A lone histidine sits midway along the binding site of 5-carboxymethyl-2-hydroxymuconate delta-isomerase from an unclassified Geomicrobium, on a strand that pairs with a 94-residue minibinder. All complexes described here are computer models, and the binding outcomes are predicted from them rather than measured.

Target sequence: MAYIHTRYSSFLEQRTSIRILLKEIHEAAHHTGVTSSEPIIIGAEPISTYVFNGEAHQEFCRVTIDLDRSYDDSQLQKLGEQVTSAITNQLQPVLQTTSLHISVKIVGFSPVFYFSS

Starting binder: MDELEEIADAFEDALDRVRRILRRAGHRYLVAIVSIETNDPDRPKLLLFIQVVVLGRGGLRSFSRRARVRTREDFDRFIRDVERAARELARRAR

Co-folded model of the target and the binder:
């Protein structure tokens, strides 16, 4: 099980399709093979009010990939770099308007579980 | 993992310096980072990747760097290389 959380500056909705962005992230993660046998749950939320180091036209996309188990270093590196490449390719045209910060963080490595009653 | 936590803080400072280099050169930029804490209970480490893209007069130019970081020394080497590459990119993208 992999959970992919995407938080992004809401301005990006005016410059790119967020739905396509999520699709490209999902496909990049899937094609790495790291999570191919398990569901990938991906969601996004816009942030409309934020401060980013006083930069006037600084936008961001922050992706957290929460994994339910360990993988070796090369698998994790491939996952992180492929997801980053997908985001960069999708958002690169936005550079015509603003500077961008993209962050991909891979965390967890523990079994994902819920409690049910 | 106090040392890895110190490295993470230093990475944020280093990213601010990279963005400042590019901004002072007048470039619009994309800075993308990947950070991975590996889950090896015996030998914790951090896998780092950075990609920097600038929009210059001649179009887009970029570089990327990656490192396996176990110690502060590993990180310092990585960030020195990244900052050098950022200064070179800022010059070439004019």

The binder's first strand runs along target residues 99 to 106, which include that histidine, H101. Its second and third strands face target helices, while its first helix meets a target loop. Each candidate adds mutations to the template, meaning the best binder so far.

What does L47->K do in the binder's second strand? Predicted affinity falls. Leucine rests against target D73, whereas lysine only grazes D73 and Q77. Although the new charge complements the aspartate, it forms no salt bridge, and binder R68 loses its own bridge to D73.

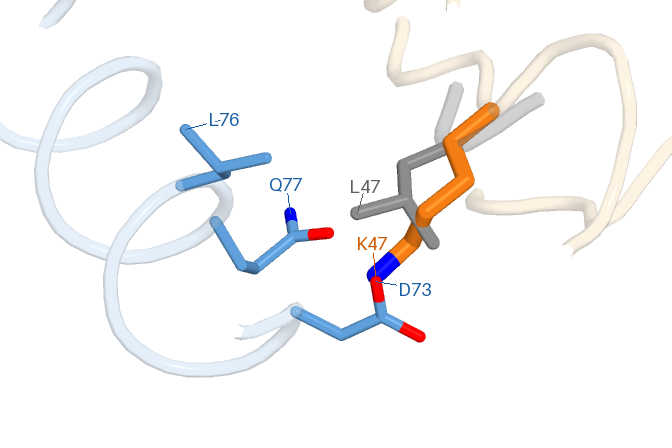
L47->K beside target D73, L76 and Q77, with the old side chain gray, the new one orange and target residues blue. Each close-up shows one of several predicted models, with close polar atoms joined by dashes; the text counts only contacts that most of the models share.

How do L30->R, I36->F and L47->F fare together? The candidate comes out behind in the prediction. The first-strand positions, 30 and 36, keep their partners, while position 47 moves from target D73 to Q77. Placing arginine among the nonpolar target residues L95, L100 and I102 may be costly, though its effect is not isolated.

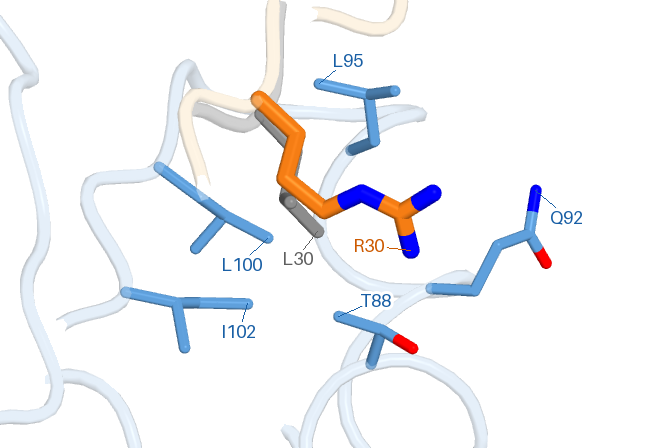
L30->R among target T88, Q92, L95, L100 and I102.

What about S35->T, I36->E and L47->F? Predicted affinity falls sharply, and no reliable bound arrangement emerges. Binder I36 normally lies against target L76 and I106, a greasy patch that probably suits glutamate poorly, but any of the three mutations could contribute.

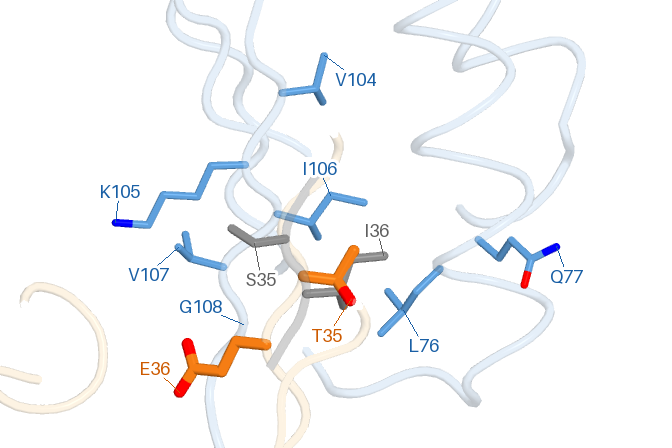
I36->E and S35->T near target L76, Q77 and V104 through G108.

What follows from V31->P in the first strand? This mutation is predicted to weaken binding greatly. Valine makes backbone hydrogen bonds with target L100 and I102, while proline scarcely reaches L100. Proline has no backbone hydrogen to donate, so it likely interrupts the strand pairing.

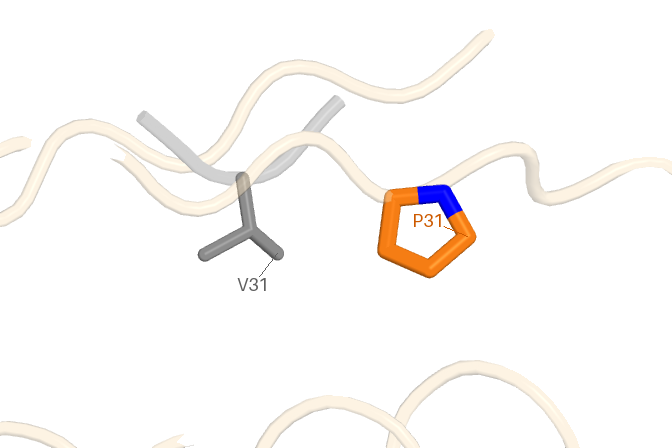
V31->P, with the old binder laid onto the new pose.

Does R19->Q in the first helix make a difference? Predicted affinity holds about level, so the template stays. Glutamine gives up arginine's contact with target F52, but keeps the hydrogen bond to H101 and adds one to Q58, perhaps an even trade.

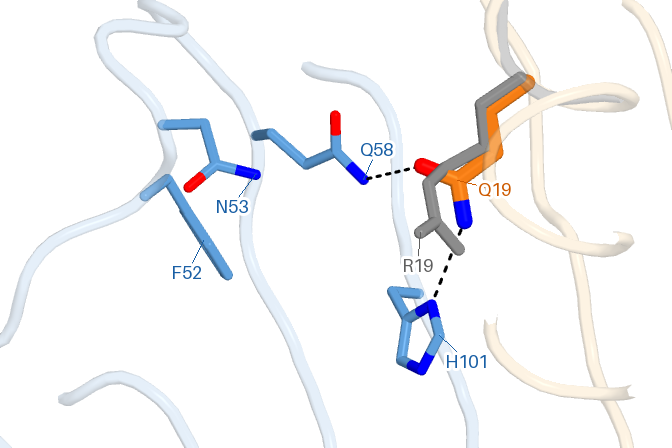
R19->Q near target F52, N53, Q58 and H101.

And Y29->F, at the start of the first strand? The predicted effect is roughly neutral, and tyrosine is retained. Removing the hydroxyl costs a hydrogen bond to target Q58. The packing against target S99 and the backbone bonds to S99 and L100 survive, and seem to matter more.

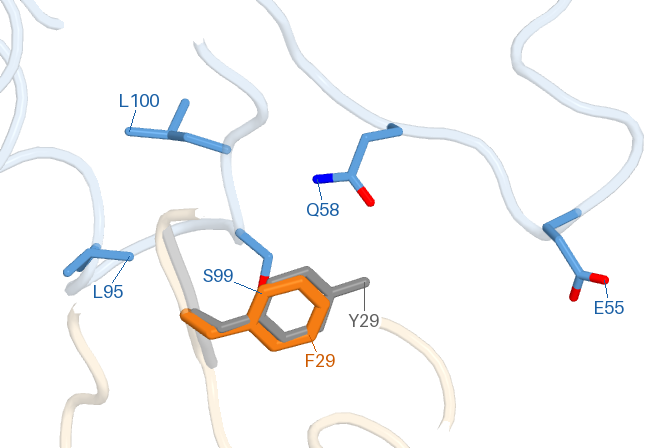
Y29->F beside target E55, Q58, L95, S99 and L100.

Where do R28->Y, S35->A and L60->E lead? This candidate comes out far behind in the prediction. The binder shifts, with its new Y28 taking over the bonds that Y29 made to target S99 and L100. Binder A35 touches target L76 instead of pairing with V104 and I106, and binder E60 hardly meets target Q92. The strand appears to slip out of register, though no single mutation can be blamed.

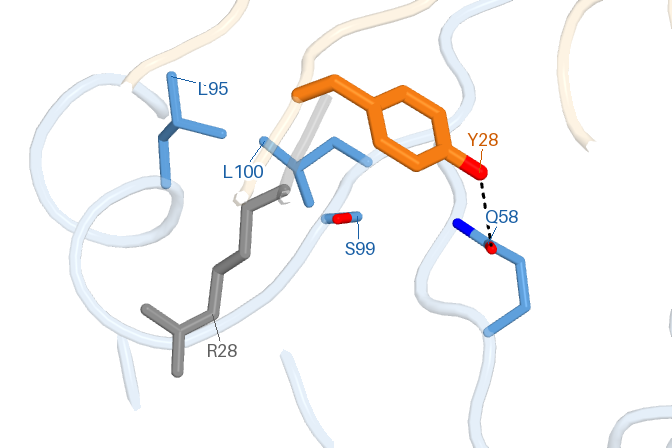
R28->Y near target Q58, L95, S99 and L100, with the old binder laid onto the new pose.

How does the second strand respond to L55->Q? Predicted binding is essentially unchanged, as is the template. Leucine leans on target Q96 and glutamine finds no lasting partner, suggesting that this contact is dispensable.

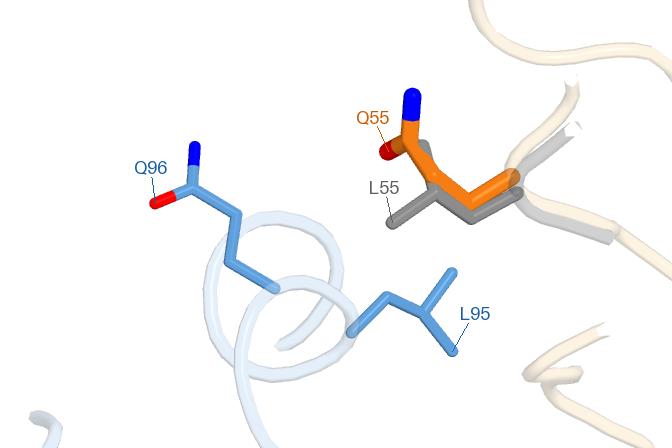
L55->Q beside target L95 and Q96.

What comes of combining L30->I, A32->Y and R66->N? The predicted effect is strongly negative. Tyrosine extends position 32's reach from target I102 to T84 and T88, but binder positions 30 and 51 lose touch with T88. The third strand also loses its salt bridge to target E81. Crowding by the ring, the missing charge or both could be responsible.

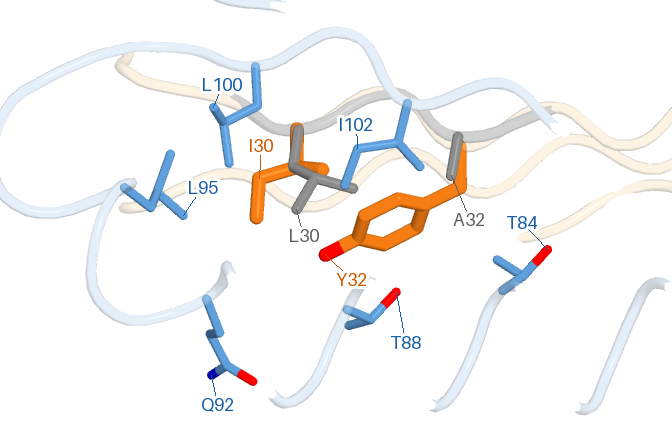
L30->I and A32->Y among target T84, T88, L95, L100 and I102.

What happens with V31->W? The candidate is predicted to bind more weakly. Tryptophan preserves the backbone bonds and adds contact with target H101, while binder I33 loses target H101 and S103, and binder Q51 loses its bond to target T88. The bulky ring may unsettle its surroundings.

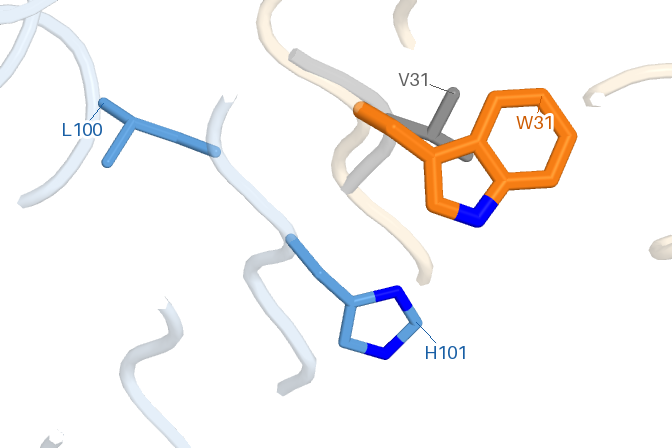
V31->W beside target L100 and H101.

How does the trio Y29->H, L30->A and S35->G compare? Predicted affinity falls. Strand pairing persists, but histidine lacks the bond to target Q58, and alanine cannot reach target T88 or I102. An underfilled pocket and a strand loosened by glycine are both plausible causes.

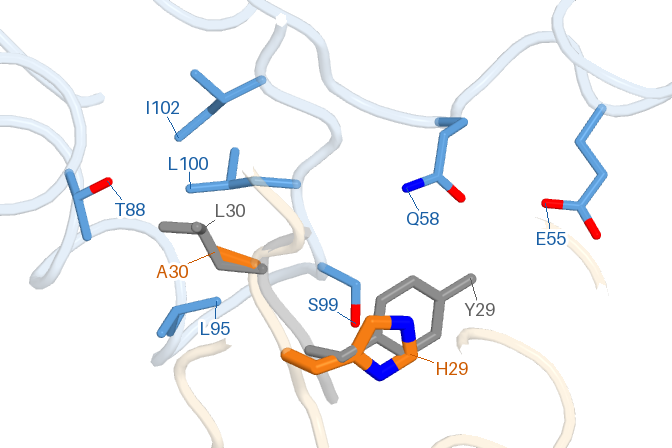
Y29->H and L30->A near target Q58, T88, L95, S99, L100 and I102.

What does L30->K do alone? It is predicted to weaken binding. Lysine touches the same target residues as leucine: T88, L95, L100 and I102. Contact need not mean compatibility, and the likely cost is putting a charge in this mostly nonpolar pocket.

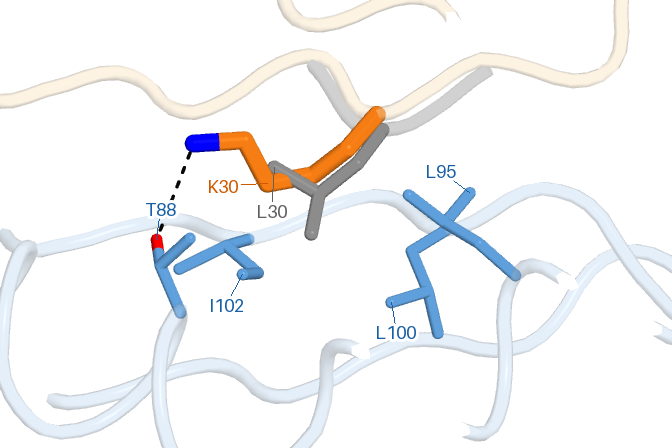
L30->K among target T88, L95, L100 and I102.

What results from R23->M, N39->L and L55->F? Their predicted effect is negative. Methionine forfeits the salt bridge to target E55, leucine swaps a hydrogen bond to target S70 for contact with G108, and phenylalanine moves from target Q96 to L95. The new packing may not repay the lost polar bonds.

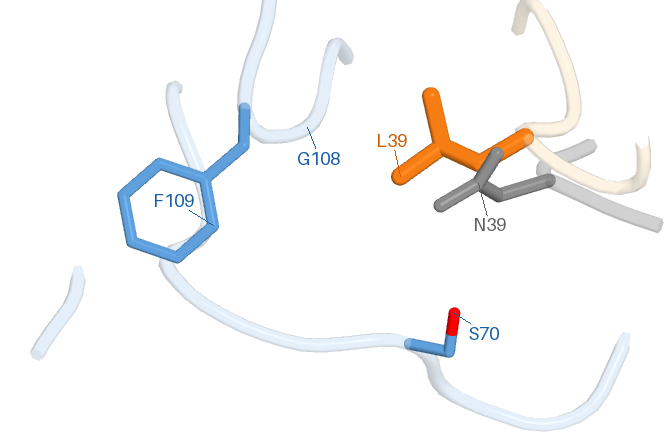
N39->L near target S70, G108 and F109.

How does I33->S play out in the first strand? Predicted affinity rises, and this candidate becomes the template. Serine keeps the backbone bonds to target I102 and V104 while shedding isoleucine's contacts with H101 and S103. Binder R19 now rests against H101. A small polar side chain may better match this polar face of the target strand.

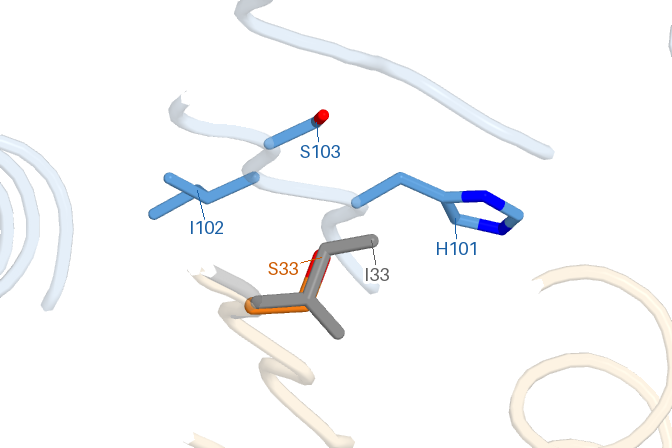
I33->S beside target H101, I102 and S103.

What is the effect of N39->S in the loop after that strand? The candidate is predicted to bind far more weakly. In this template asparagine touches target F109, whereas serine has no stable partner, and binder Y29 also loses its bond to target Q58. These modest changes do not explain so large a drop.

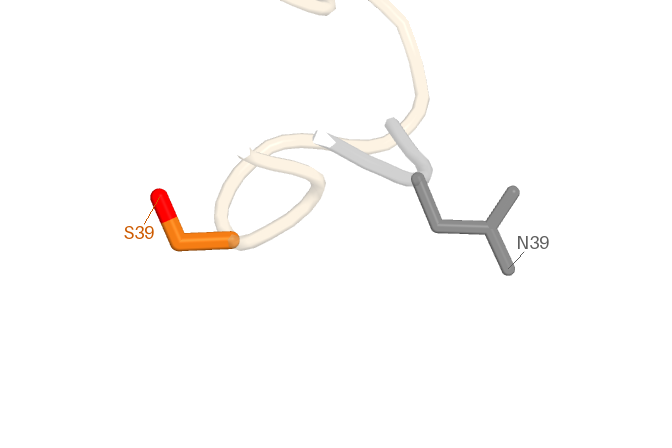
N39->S, with the old binder laid onto the new pose.

Do L30->I, N39->D and F49->W shift the balance? The prediction is about even, and none is carried forward. Isoleucine loses target T88 but retains L95, L100 and I102. Aspartate leaves target F109 and just brushes S110, while tryptophan covers target E81 and T84 as phenylalanine does. Position 30 seems to accept a similar hydrophobic residue.

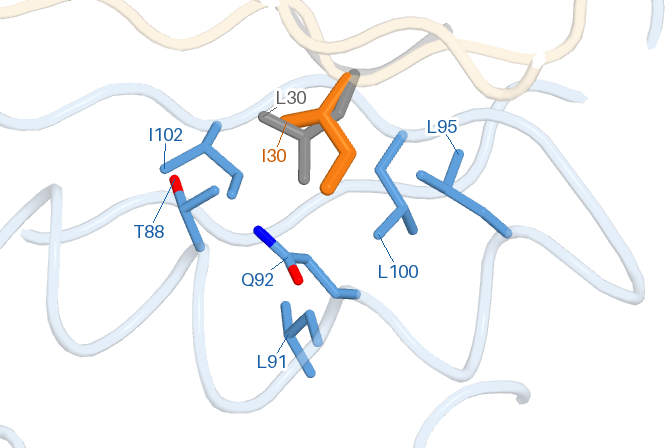
L30->I among target T88, L91, Q92, L95, L100 and I102.

And F49->N in the second strand? Predicted affinity hardly moves, leaving the template in place. Asparagine loses the ring's contact with target T84 and only skims E81, so an aromatic residue appears optional here.

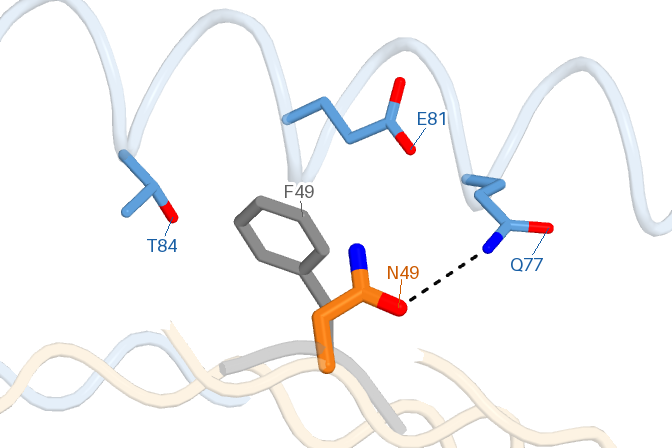
F49->N near target Q77, E81 and T84.

What do R19->A, A32->I and K45->Q produce? The candidate is predicted to bind more tightly and becomes the template. Position 32, which touched only target I102, now also reaches I87 and T88. Alanine largely withdraws from target H101, and glutamine replaces the salt bridge to target D73 with a hydrogen bond. Better filling between the target's helix and strand is a reasonable explanation, although the mutations are not tested separately.

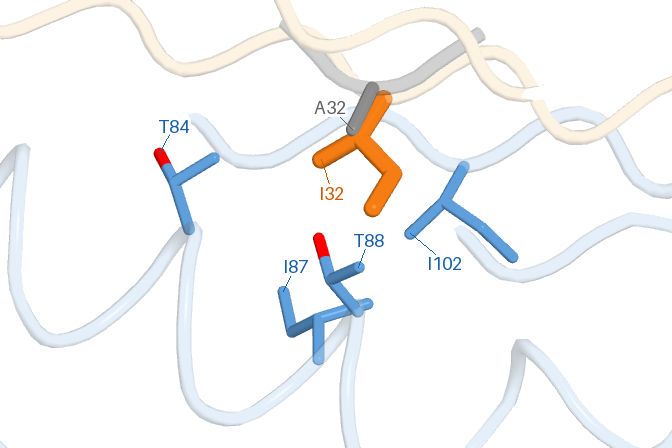
A32->I among target T84, I87, T88 and I102.

The best design therefore carries R19->A, A32->I, I33->S and K45->Q. It comes out far ahead of the start in the prediction, with a confidently modeled interface.

Final binder: MDELEEIADAFEDALDRVARILRRAGHRYLVISVSIETNDPDRPQLLLFIQVVVLGRGGLRSFSRRARVRTREDFDRFIRDVERAARELARRAR

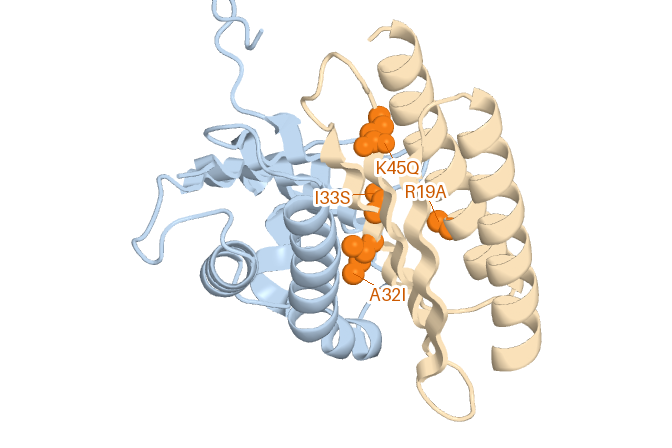
The whole final complex, with the target pale blue, the binder pale orange and side chains that differ from the start as orange spheres.

For this target, the predictions favor an unbroken binder strand whose positions 29, 31, 33, 35 and 37 pair through the backbone with target L100, I102, V104 and I106. Along that face, valine is preferred over proline or tryptophan at 31, and serine over isoleucine at 33. The opposite face appears to want medium-sized hydrophobic side chains: leucine or isoleucine at 30, isoleucine at 32 and 36, and valine at 34.

Around this core, the favored design keeps binder R28, N39 and L47, along with salt bridges from binder R23, R66 and R68 to target E55, E81 and D73, respectively. Binder positions 19, 49 and 55 look more forgiving. The predictions argue against lysine at 30 or 47 and serine at 39 and, less certainly, against tyrosine at 28 or 32 and a charge at 36.